A tryptophan, the only one in the target sequence, lay in the last strand of the phage tail fibre protein N-terminal domain-containing protein from Planococcaceae. A 65-residue minibinder was modelled alongside that strand. Every structure and change in binding described here was a computational prediction, and none was observed experimentally.

Target sequence: MSSNSTTLIQARSHLAQAHAGDVSLRPITGMVFGDGGVDETGSPVPPDAAKNRLNSELYRKGVDSHSYPSPTSVTFTCTLTEEELNDKELSEVGLVDSGGNIVAVKAFKKKHKDNETEITFEWTEKF

Starting binder: QDILELDFSDYDIEIEVYDDNDDYEIIKNFTKEELKKLKKEKYLIITIRKKGKKRIIFIYLGRVV

A model of the two together, with the target as the first chain:
Amino acid sequence: MSSNSTTLIQARSHLAQAHAGDVSLRPITGMVFGDGGVDETGSPVPPDAAKNRLNSELYRKGVDSHSYPSPTSVTFTCTLTEEELNDKELSEVGLVDSGGNIVAVKAFKKKHKDNETEITFEWTEKF
Amino acid sequence: QDILELDFSDYDIEIEVYDDNDDYEIIKNFTKEELKKLKKEKYLIITIRKKGKKRIIFIYLGRVV
């Protein structure tokens, strides 16, 4: 799947260690937002799975809620309200665990965030 | 916040349905059943906007762990 959604190597490594019982699995607790997801032409740039951060992080906040659309799926919801992160051109988002580690990143064509805009991210993980 | 709970008649709605190559098509006519199927079967970004005084954008993302 040619996708701008990229699971980071650090997250895959953590999951492997947690499944082996060597560490406890850190839960997803937040999302991180940035404006570094596009190149000079405005095209989304696939994230580098070997990195451990966004290209240009602007903001983090906790997820508002989670739900289970199926026994093997979980959806995390996070809303940037009209008061948050204004006058920015968002182009990248990531899932963040309880240790502050970015788990996965999506680059997208820029979205202007201003005080007349609310943006809700729903991110579903399937196992 | 679930988009399926919105009264679509109150909104100007534009859905960007992305494929595996990060290309998308825009659809403006759809049923709630069609949207439910898209959300369930696709790991694509769907962007929905209300035009007017306030914009509401929903971005639906997914991955297989």

The binder's fourth strand, from Arg55 onward, formed backbone hydrogen bonds with the target from Glu116 to Lys126. Binder Leu61 rested against the tryptophan, Trp123, while binder Ile57 and Ile59 covered target Ile119 and its neighbours. Each step below was compared with the parent sequence, meaning the best design up to that point.

The replacement Y24L, in the binder's second strand, was predicted to be tolerated. Tyrosine and leucine alike only grazed target Lys109, so there was probably little to lose. New packing elsewhere, on target Phe108 and Lys111, came with the loss of a salt bridge to target Glu122, and the parent sequence was kept.

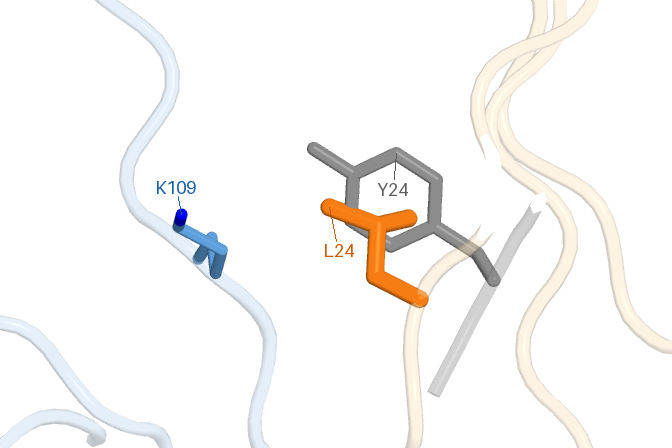
Y24L beside target Lys109, with the old side chain in gray, the new one in orange and the target in blue. Here and below, any dashes link polar atoms that lie close in one sampled model; the text counts only contacts that most of the models share.

R63Q, in the fourth strand, came out level in the prediction and was not adopted. Glutamine gave up arginine's salt bridge to target Glu125 but preserved the packing, the backbone pairing and a hydrogen bond to target Thr7. The charge seemed dispensable, although a new backbone bond from binder Gly62 to target Ser5 may have compensated.

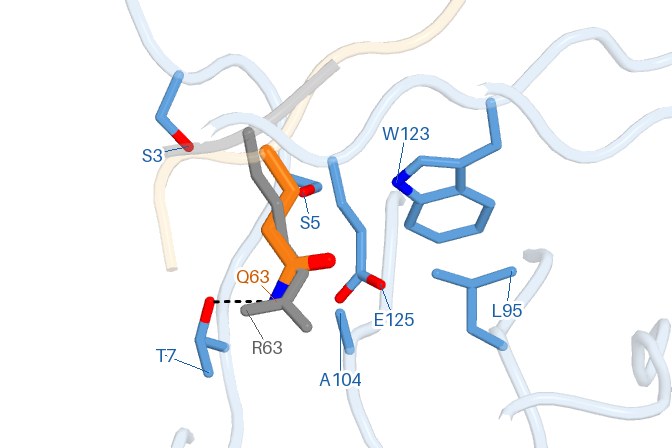
R63Q among target residues including Thr7, Ala104, Trp123 and Glu125.

With I56K, near the beginning of the same strand, the design came out far ahead in the prediction. Isoleucine had scarcely reached target Glu118, whereas lysine formed a salt bridge with it. No other contact changed, so the likely cause was a flexible, positive side chain meeting a carboxylate that a hydrocarbon could not complement. This design became the parent sequence.

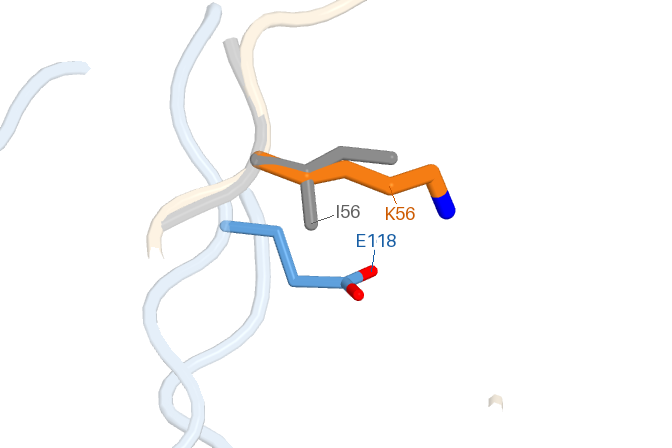
I56K and target Glu118.

F58Y underperformed in silico and was dropped. Either ring, projecting from the fourth strand, lay against target Thr120, and the added hydroxyl found no partner. Binder Arg63 lost its packing on target Ala104, but the local contacts offered no clear explanation.

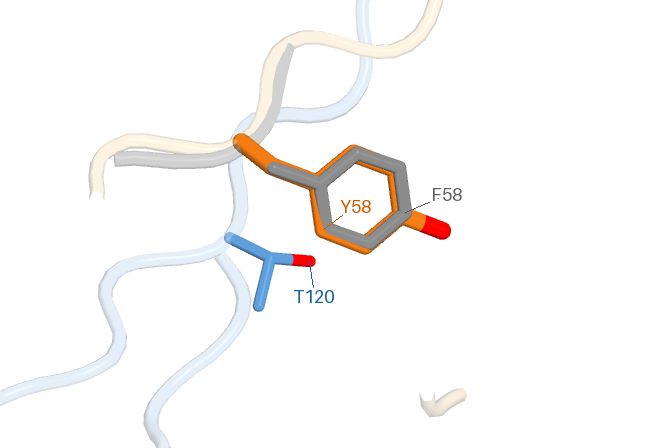
F58Y next to target Thr120.

The next step combined K54R and Y60L, and it came out behind in the prediction. In the loop before the fourth strand, arginine lost lysine's salt bridge to target Glu82, while adding packing on target Glu116 and a hydrogen bond to the backbone of target Asn115. Leucine at binder position 60 leaned on target Glu122 as tyrosine had. The cost could not be assigned to either replacement, and neither was kept.

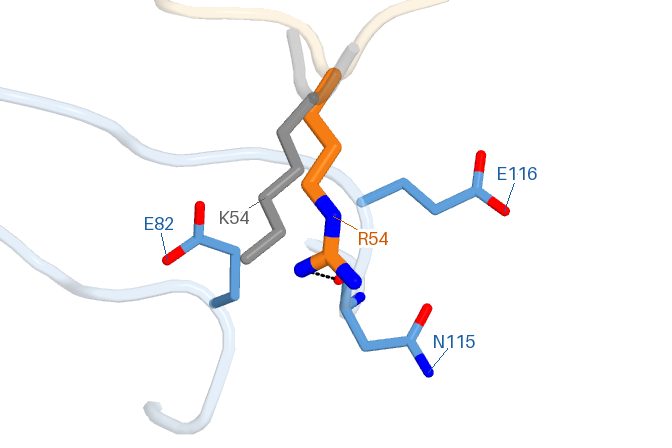
K54R with target Glu82, Asn115 and Glu116.

F58P was predicted to be severely damaging. Proline retained little of phenylalanine's contact with target Thr120, and binder Arg55 lost a hydrogen bond to the backbone of target His112. Proline lacks an amide hydrogen and restricts the backbone, so it plausibly strained the middle of the pairing strand. Binder Phe58 stayed.

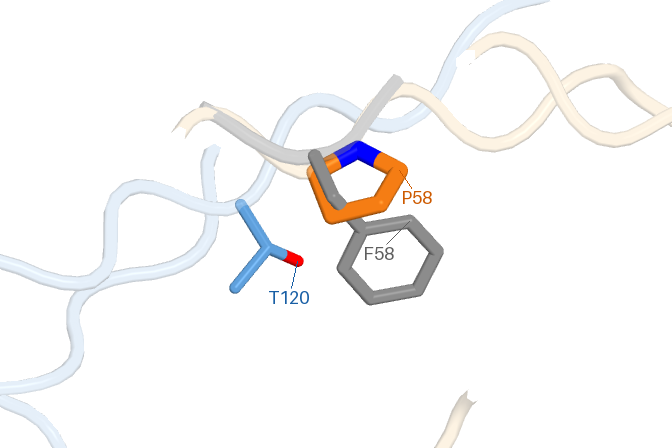
F58P next to target Thr120.

K40E, a charge reversal in the binder's helix, made no appreciable difference in silico. Both side chains had only glancing contact with target Met1 and Lys126, probably too little for their charge to matter. The parent sequence was unchanged.

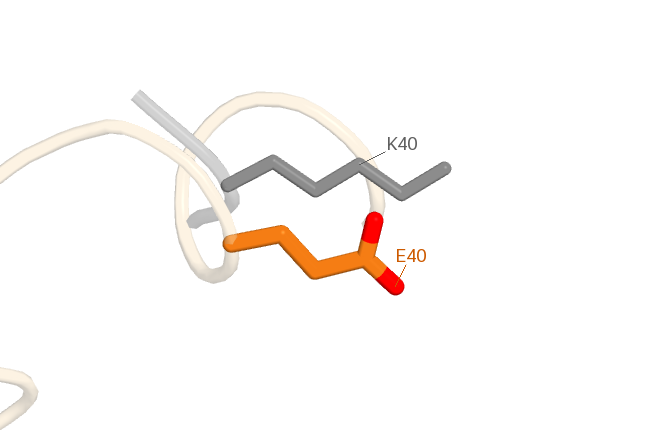
K40E, with no target residue near enough to be drawn.

Together, K54N and K56V underperformed in silico and were set aside. Binder Asn54 offered target Glu82 a hydrogen bond in place of a salt bridge, and binder Val56 hardly met target Glu118. Removing positive charge beside these acidic residues was a plausible cause, consistent with I56K, though this step did not separate the two replacements.

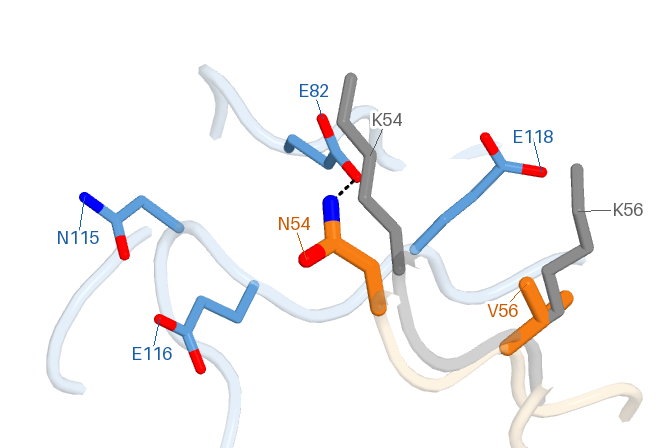
K54N and K56V with target Glu82, Asn115, Glu116 and Glu118.

The pair D22Y and K40R was predicted to be damaging. In the binder's second strand, Asp22 had formed a salt bridge with target Lys106; tyrosine instead lay against target Pro44, Pro46, Pro47 and Ala107. Binder Arg40 made no lasting contact. Elsewhere, contacts with target Phe108 and Lys109 appeared, while hydrogen bonds to target His112 and Asn4 disappeared. The extra packing apparently did not repay the lost polar interactions, and the pair was discarded.

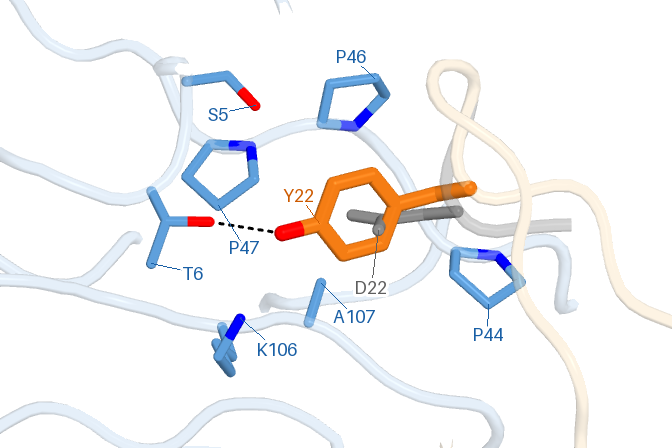
D22Y near target Pro44, Pro46, Pro47, Lys106 and Ala107, with the old binder laid onto the new pose.

G62R, in the fourth strand, performed about as well as the parent sequence in silico and was not retained. Glycine had used its backbone to bond with target Asn4 and Ser5. Arginine preserved those links and also reached target Met1 and Ser2, while binder Arg63 left target Ala104. Chain ends are often mobile, which may explain why added contact with the target's N-terminus counted for little.

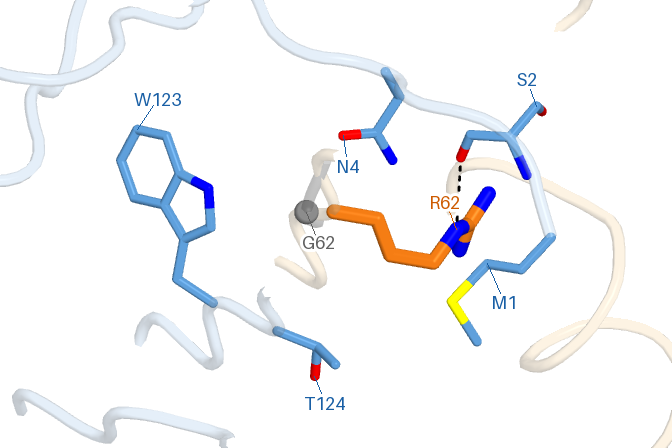
G62R with target Met1, Ser2, Asn4, Trp123 and Thr124.

A step carrying D22L and E41F came out behind in the prediction. Binder Leu22 traded the salt bridge with target Lys106 for packing on target Pro44 and Pro46. In the helix, binder Phe41 merely brushed target Met1, as glutamate had. This again suggested that a hydrophobic residue suited position 22 poorly, although a second replacement clouded both tests. The parent sequence stood.

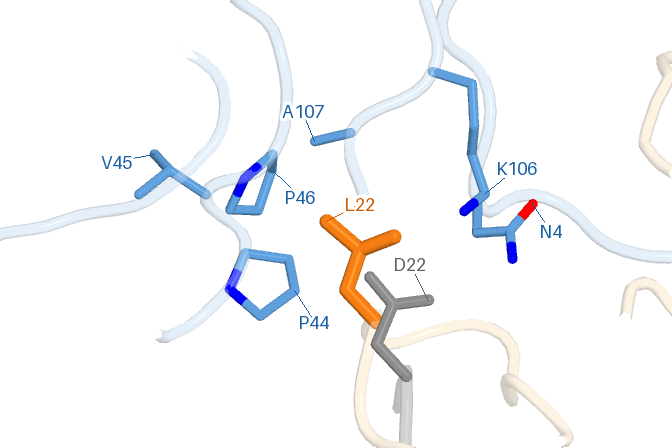
D22L among target residues including Pro44, Pro46 and Lys106.

D22N with G62P was predicted to be advantageous, and both entered the parent sequence. Binder Asn22 exchanged the salt bridge to target Lys106 for a hydrogen bond to target Asn4, so that bridge was evidently not essential. Binder Pro62 lost glycine's bonds to target Asn4 and Ser5 and sat loosely by target Thr124 and Lys126. Beside it, binder Arg63 shifted its packing from target Ala104 to Trp123, and binder Val64 settled against target Lys126. Proline may have shaped this end of the strand favorably, but neither replacement was tested alone.

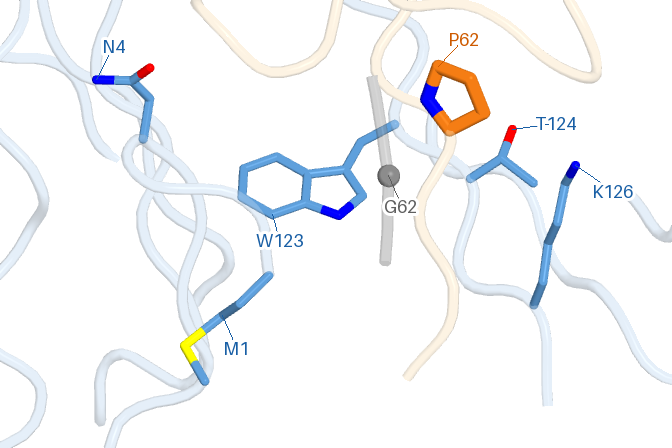
G62P with target Met1, Asn4, Trp123, Thr124 and Lys126.

V65K, at the binder's C-terminus, fell far behind in the prediction and was rejected. Valine had rested on target Glu125 and Phe127 and paired with the backbone of target Lys126. Lysine held no stable contact, and binder Arg63 and Val64 also let go of target Lys126. The end of the paired strand appeared to have frayed.

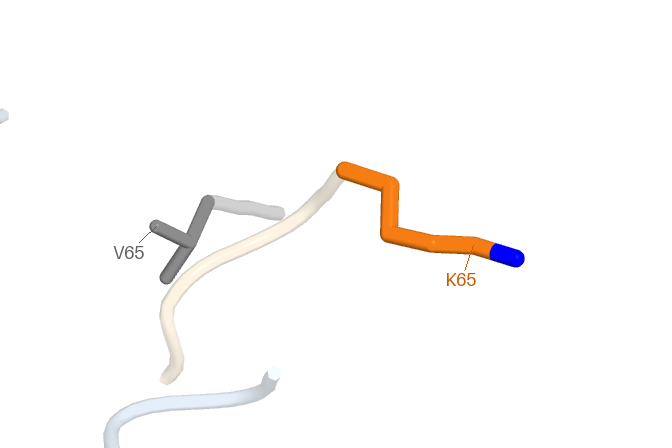
V65K, with the old binder laid onto the new pose and no target residue close enough to show.

Tried on the current parent sequence, K40E was again predicted to be neutral and was left out. Binder position 40 now formed a hydrogen bond to target Lys126, but through its backbone, which lysine and glutamate supplied equally. New contacts between binder Tyr18 and target Lys109 brought no evident benefit.

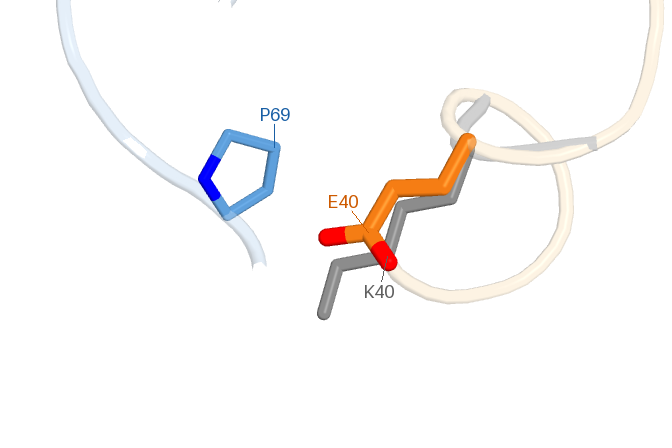
K40E with target Pro69.

E41Q and K56E together underperformed by a wide margin in silico. Binder Gln41 lost the salt bridge that glutamate had by then formed with target Lys126. Binder Glu56 put a negative charge beside target Glu118, where lysine had supplied a positive one. Repulsion fitted the earlier results at position 56, though the helix replacement and other shifted contacts may have contributed. Neither was carried forward.

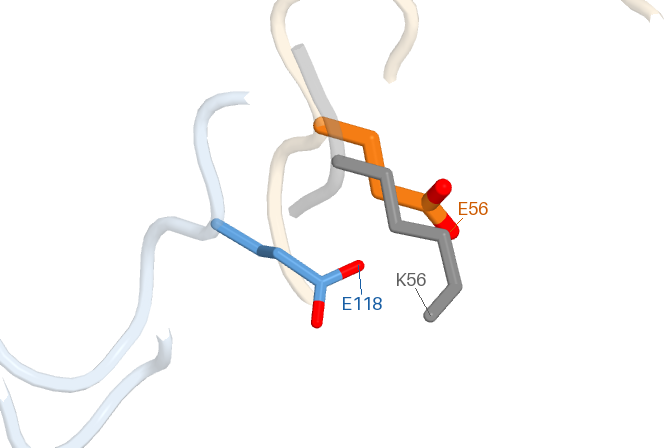
K56E and target Glu118.

In the binder's first strand, E16Q was predicted to be tolerated, without displacing the parent sequence. The salt bridge to target Lys111 vanished, and glutamine found no steady partner. Exposed ion pairs compete with water, and this one seemed to contribute little.

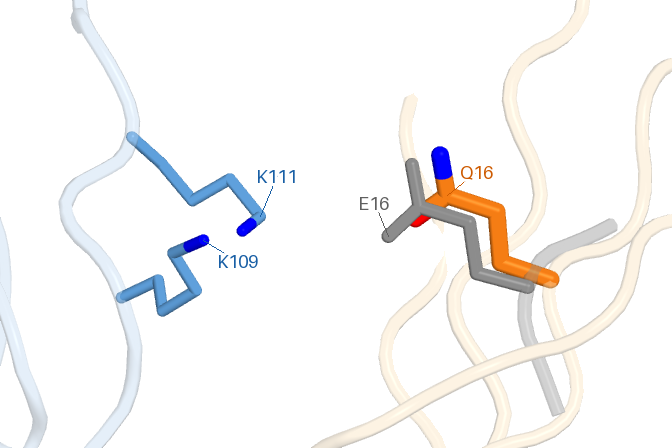
E16Q near target Lys109 and Lys111.

V65A came out even in the prediction, so valine remained. Alanine preserved the packing on target Glu125 and Phe127 and the backbone pairing with target Lys126, although binder Val64 lost its contact. Set beside V65K, this suggested that staying paired mattered more than valine's extra bulk.

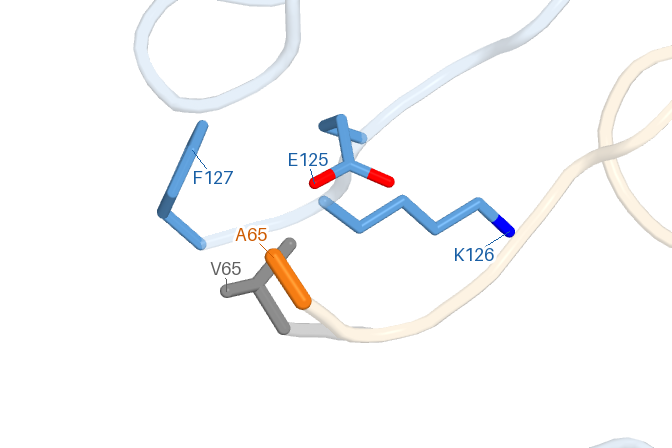
V65A with target Glu125, Lys126 and Phe127.

Combining L61F with P62G was predicted to be damaging. Binder Phe61 kept leucine's contacts with target Lys106 and Trp123 and extended to target Val93 and Phe108. With glycine restored, however, the packing of binder Arg63 and Val64 that had arrived alongside proline was gone. Either crowding by the ring or a looser backbone could have been responsible, and the parent sequence was retained.

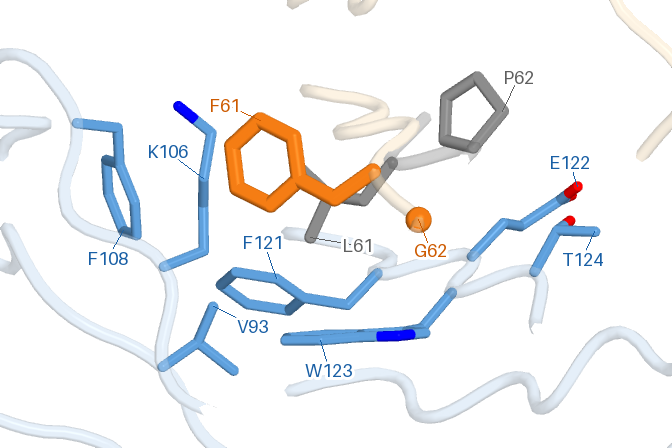
L61F and P62G among target residues including Val93, Lys106, Phe108 and Trp123.

Y43F, in the loop after the binder's helix, outperformed the parent sequence in silico and was adopted. Tyrosine had lain against target Lys106; phenylalanine did so too and also reached target Phe108, while binder Tyr24 gained packing on target Lys109. Removing the hydroxyl probably let the ring sit more comfortably on this nonpolar surface.

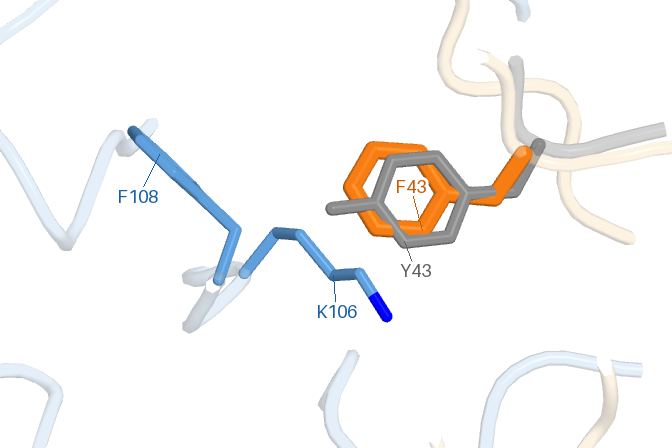
Y43F with target Lys106 and Phe108.

The best design overall carried D22N, Y43F, I56K and G62P. It came out far ahead of the starting binder in the prediction, with a confidently modelled interface.

Final binder: QDILELDFSDYDIEIEVYDDNNDYEIIKNFTKEELKKLKKEKFLIITIRKKGKKRKIFIYLPRVV

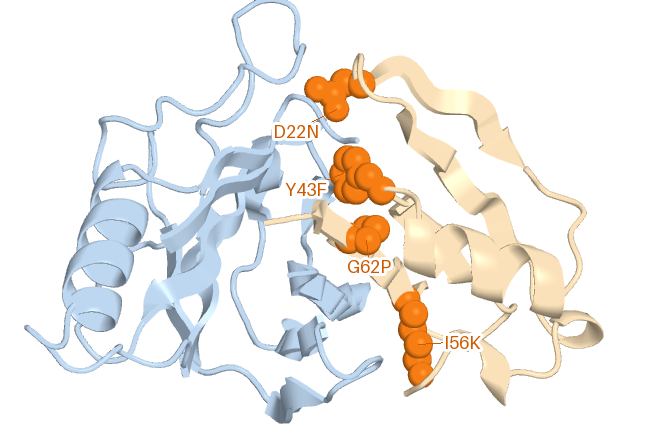
The whole final complex, with the target in pale blue, the binder in pale orange and the side chains that differ from the start as orange spheres.

Against this target, the predictions favored a binder strand paired from target Glu116 through Lys126. Binder Arg55, Ile57, Ile59, Leu61, Arg63 and Val65 carried that pairing, with the central aliphatic side chains covering target Ile119, Phe121 and Trp123. Binder position 63 accepted glutamine, and position 65 suited a small nonpolar residue. Phenylalanine was preferred to tyrosine both at binder position 43, against target Phe108, and at position 58, against target Thr120.

Around that core, the predictions favored lysine at binder position 56, near target Glu118, although its salt bridge was not among the steady contacts of the final model. Asparagine at binder position 22 and proline at 62 were favored as a pair. The clearest things to avoid in the binder were proline at 58 and lysine at 65. Evidence from paired replacements also argued against an acidic residue at 56, hydrophobic residues at 22, and giving up Lys54.